The surface this nanobody covers on its target, an acid phosphatase from Pseudomonadota, is mostly helical, with small alanine and proline side chains lying among charged arginines and glutamates.

Target sequence: MNLHPRLATGLIAALLMLGTSHATAHSNETPTYGSIDRLDLTLLLPAPPTLDSPEQKAEVEAILAAQKAAGAERIAQAVKDAKGTVFDMFGQVLGAHFTAAELPATARLFARLGNSEAAVVEAAQNVFDRKRPFAADGRVQVLPQASMMSVEMAKSQGENLPTKGSWPSSRAARVTASAIVMSEIVPERKSELWSRAREYAESRVIAGMHYPQDLEMGYRAGTALAALLQADAEFKAEFAAARQETRTALGLK

Starting nanobody: QVQLQESGGGLVQPGGSLRLSCAASGSISKYFAVGWYRQAPGKQREQVATIFRRGYTFYADSVKGRFTISRDNAKNTVYLQMNSLKPEDTAVYYCNAFDIKGDRIEDDSWGQGTQVTVSS

Residues are numbered sequentially along each chain, not by an antibody scheme. Mutations are always in the binder, and each variant is compared with the parent sequence, the best design so far. All structures and outcomes here are computed, and none has been checked by experiment.

What does F58->L + R104->G + D108->N do?

Prediction: Binding is expected to weaken, so the parent stays. The variant has no reliable pose, plausibly because it gives up two salt bridges, binder R104 to target E122 and binder D108 to target R108, along with the ring resting on target P104.

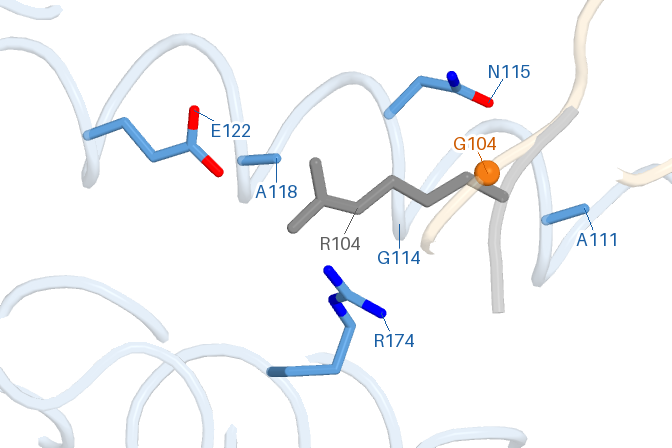
R104->G is overlaid on the parent's pose, with the old side chain gray, the new orange, and target residues including E122 and R174 blue. The close-ups each come from a single predicted structure, whose polar contacts are dashed; only those that persist from model to model count as bonds in the text.

How does F32->Y + Y56->S + E106->V fare?

Prediction: Modelled affinity rises, and this variant becomes the parent. In CDR1, Y32 keeps the packing against target A100 and A107 and adds a hydrogen bond to the A100 backbone. That may explain the gain, though the other mutations, at positions with little or no target contact, could contribute.

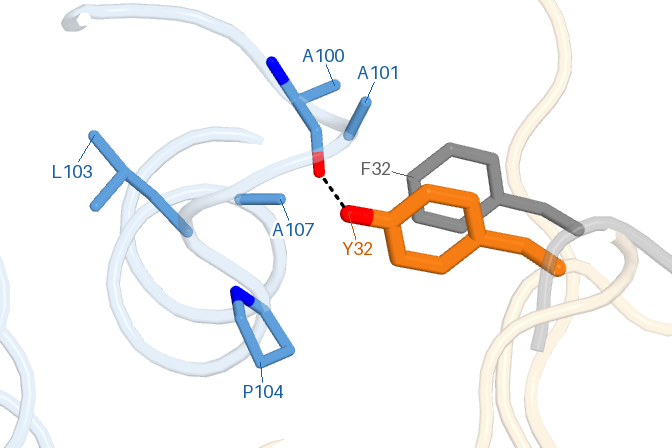
F32->Y is shown beside target A100, P104 and A107.

What about Y32->H + F98->A + D103->W?

Prediction: By the model, this variant is far less likely to bind. It cannot be placed with confidence. The mutations replace the new tyrosine, strip the CDR3 ring lying against target R108, and remove a salt bridge to target R174, any of which could matter.

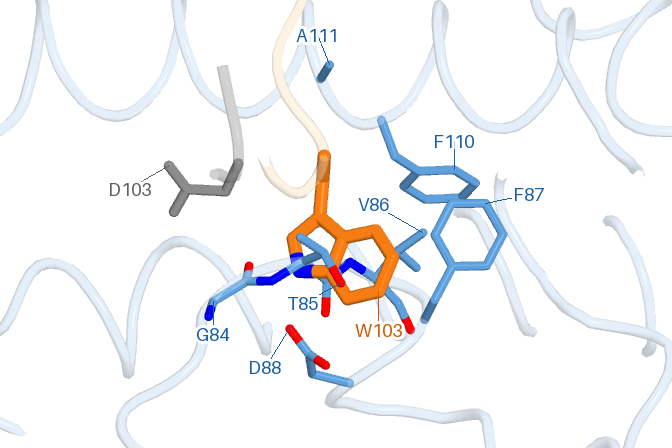
D103->W is overlaid on the parent's pose near target G84 and T85.

Where does Y32->F + F98->L + R104->T lead?

Prediction: Computed affinity falls steeply. No dependable pose emerges. The binder loses the hydroxyl that reaches target A100, the ring against target R108 and the charge paired with target E122, and their effects cannot be separated here.

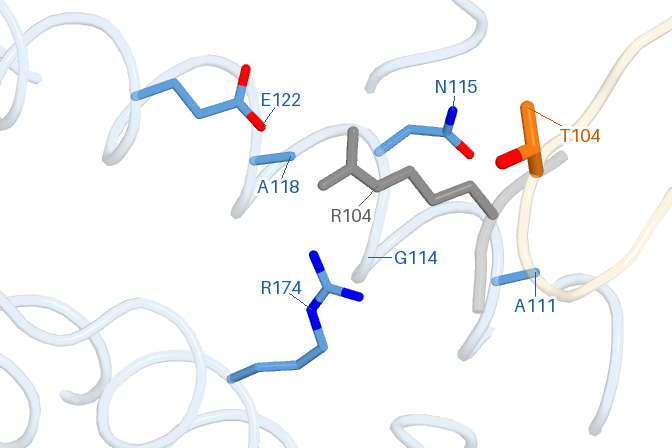
R104->T is overlaid on the parent's pose near target N115 and E122.

What happens with F52->Y + I105->F + D108->I?

Prediction: The trio is predicted to diminish binding greatly, leaving the pose uncertain. In the parent, CDR3's I105 nestles among target P31, R108, A111 and R112, where a ring may be too bulky. Isoleucine also cannot replace binder D108's salt bridge.

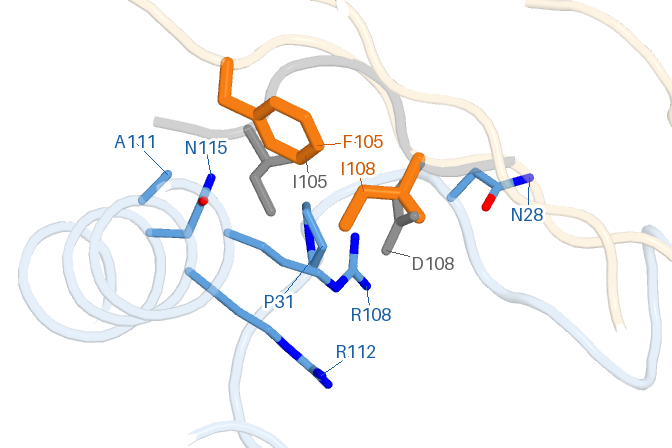
I105->F + D108->I is overlaid on the parent's pose near target P31 and R108.

What does F98->L do alone?

Prediction: Modelled affinity drops sharply, and the binder's placement becomes unreliable. Binder F98 lies against target R108. A flat aromatic ring is a good partner for arginine, and branched leucine is probably a poor substitute.

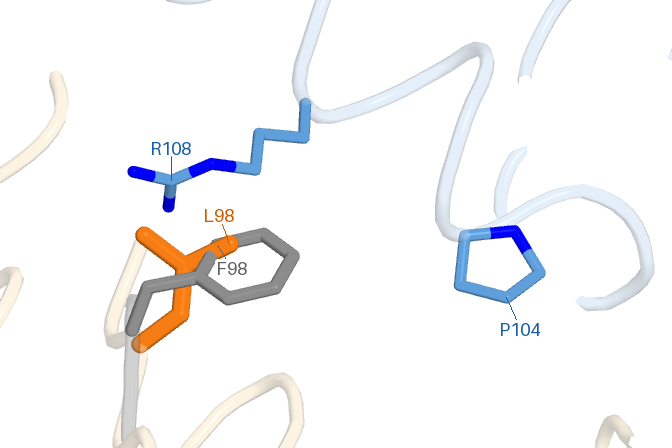
F98->L is overlaid on the parent's pose near target P104 and R108.

How about R54->Q + I100->L + D107->E?

Prediction: These mutations are predicted to strengthen binding, and all three enter the parent sequence. Binder positions 54 and 107 have no consistent target contact before or after, while L100 only grazes target A107 and A111, where isoleucine packed. The contacts do not explain the gain.

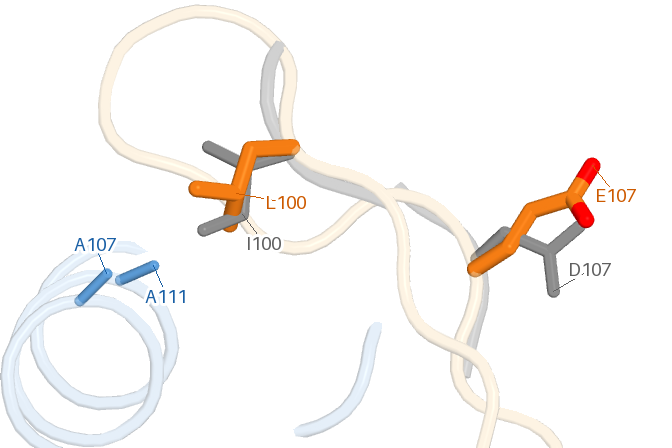
I100->L + D107->E is shown with target A107 and A111.

What follows from F52->I + I105->Q + D108->Q?

Prediction: Binding becomes much less likely, by the model, and no trustworthy pose remains. Polar glutamine may suit the niche by target P31 and A111 less well than isoleucine, and binder Q108 has no charge to offer target R108. CDR2 also loses a ring against target P104.

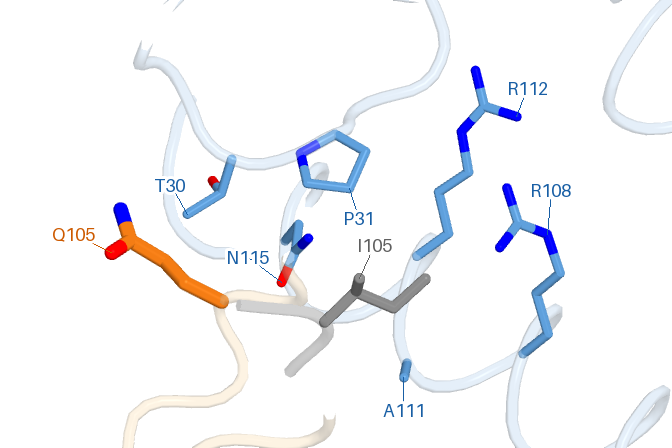
I105->Q is overlaid on the parent's pose near target P31, A111 and R112.

What is the effect of S56->Y + N96->D + I105->L?

Prediction: Expected affinity falls a long way, with the pose unresolved. Binder S56 and N96 only brush target A101 and R108, respectively, whereas I105 is closely surrounded. Leucine's different branching may fit badly, but the added bulk or charge elsewhere could also be responsible.

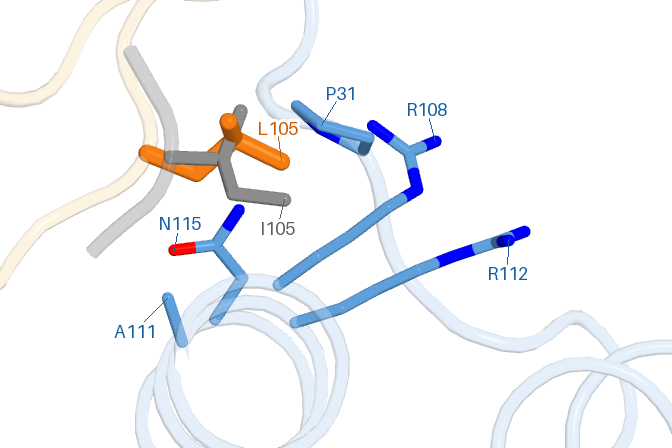
I105->L is overlaid on the parent's pose near target P31, R108 and A111.

How does T50->S + F52->Y + I105->R compare?

Prediction: It is predicted to weaken binding severely, and the model settles on no clear pose. Both CDR2 mutations alter side chains touching target P104. Arginine at binder position 105 would sit near target R108 and R112, which may repel it.

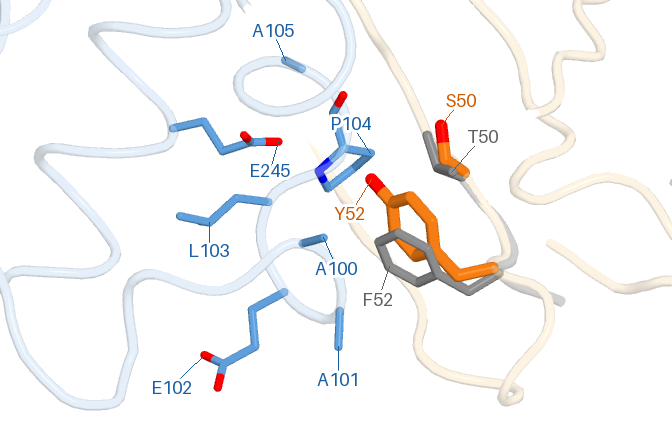
T50->S + F52->Y is overlaid on the parent's pose near target A101, E102 and P104.

What comes of F58->I + N96->W + D103->Y?

Prediction: Computed affinity plunges, and the pose is doubtful. Binder D103 pairs with both target R171 and R174 in the parent, salt bridges that neutral tyrosine cannot make. Losing F58's ring against target P104 and E245, or crowding target R108 with tryptophan, may add to the cost.

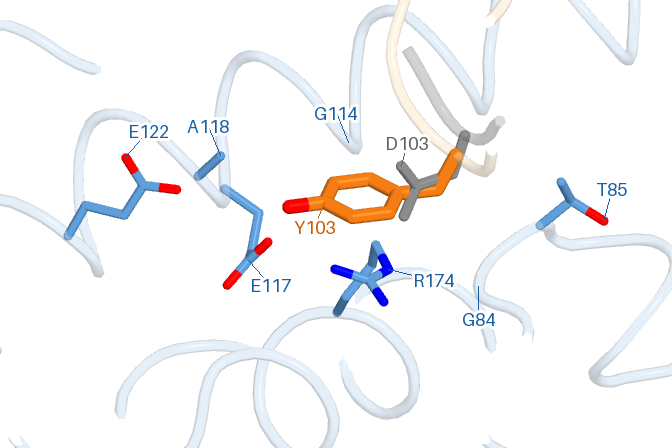
D103->Y is shown with target G84, T85 and R174.

What does F52->N do alone?

Prediction: It is predicted to boost binding greatly and joins the parent sequence. Phenylalanine packed against target A101, E102 and P104, whereas asparagine hydrogen bonds to the backbone of target A100 and A101. This spot appears to prefer a small polar partner. The pose also shifts: framework Y37 gains a hydrogen bond to target R108, binder Q54 meets target A101, and binder F58 leaves target P104.

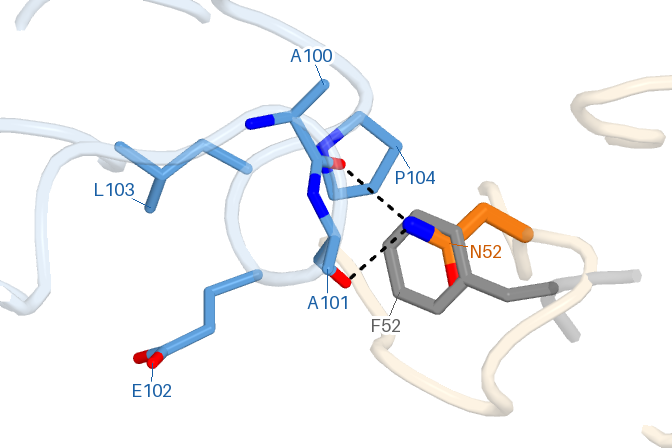
F52->N is shown beside target A100, A101 and P104.

How does F98->L behave in this parent?

Prediction: Modelled affinity again falls sharply, so F98 stays. This time L98 still packs against target R108, suggesting that contact alone is not enough. The effect also reaches CDR2, where N52 and S56 lose hydrogen bonds to the backbone of target A100 and A101, respectively.

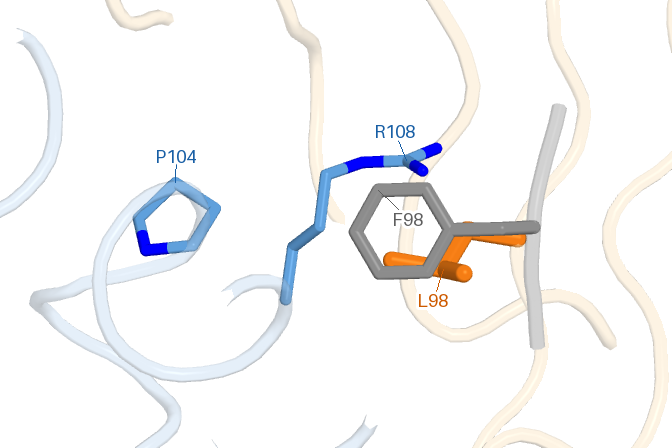
F98->L is shown with target P104 and R108.

What about Y59->F + F98->Y + R104->H?

Prediction: This variant is less likely to bind, by the model, and is set aside. Binder F59 keeps its backbone hydrogen bond to target Q244, and Y98 stays against target R108 while adding a hydrogen bond to the target P104 backbone. Binder H104 still packs but loses the salt bridge to target E122, a plausible cause of the decline.

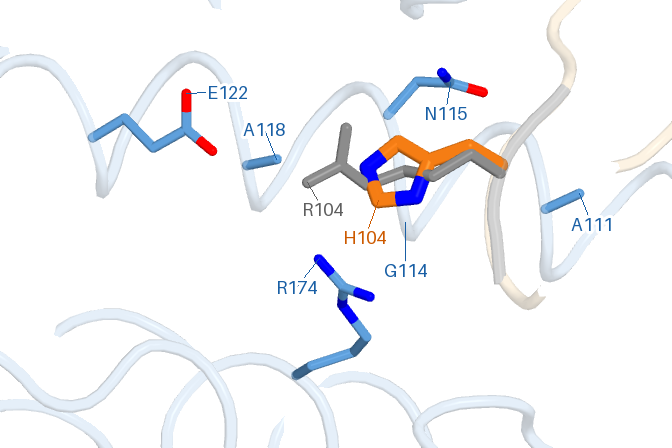
R104->H is shown with target N115, A118 and E122.

The best design overall carries F32->Y + F52->N + R54->Q + Y56->S + I100->L + E106->V + D107->E. It has a confidently modelled interface and is predicted to bind far better than the start.

Final nanobody: QVQLQESGGGLVQPGGSLRLSCAASGSISKYYAVGWYRQAPGKQREQVATINRQGSTFYADSVKGRFTISRDNAKNTVYLQMNSLKPEDTAVYYCNAFDLKGDRIVEDSWGQGTQVTVSS

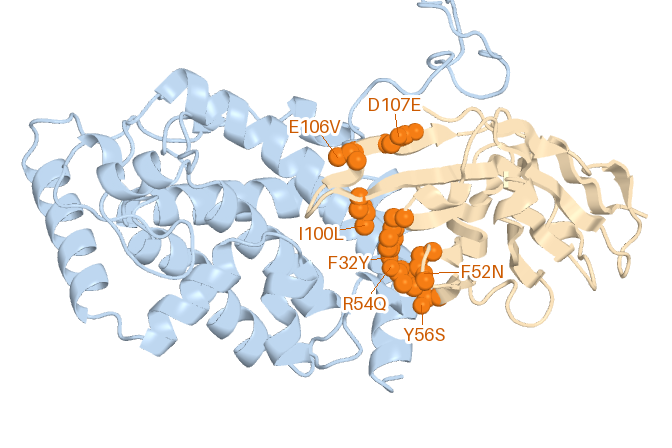
The final complex shows the target in pale blue and the binder in pale orange, with side chains that differ from the start as orange spheres.

Against this target, the predictions favor hydrogen bonds to the backbone at A100 and A101. The clearest case is asparagine at binder position 52, with tyrosine at 32 supported only in combination. They also favor phenylalanine at binder position 98 against target R108, where leucine is costly in both parents tested.

The remaining preferences are inferred from combined mutations. The predictions favor keeping isoleucine at binder position 105, along with the CDR3 charges: D103 for target R171 and R174, R104 for target E122, and D108 for target R108. Neutralizing those charges or reshaping I105 is best avoided, since every variant that does so has lower predicted affinity.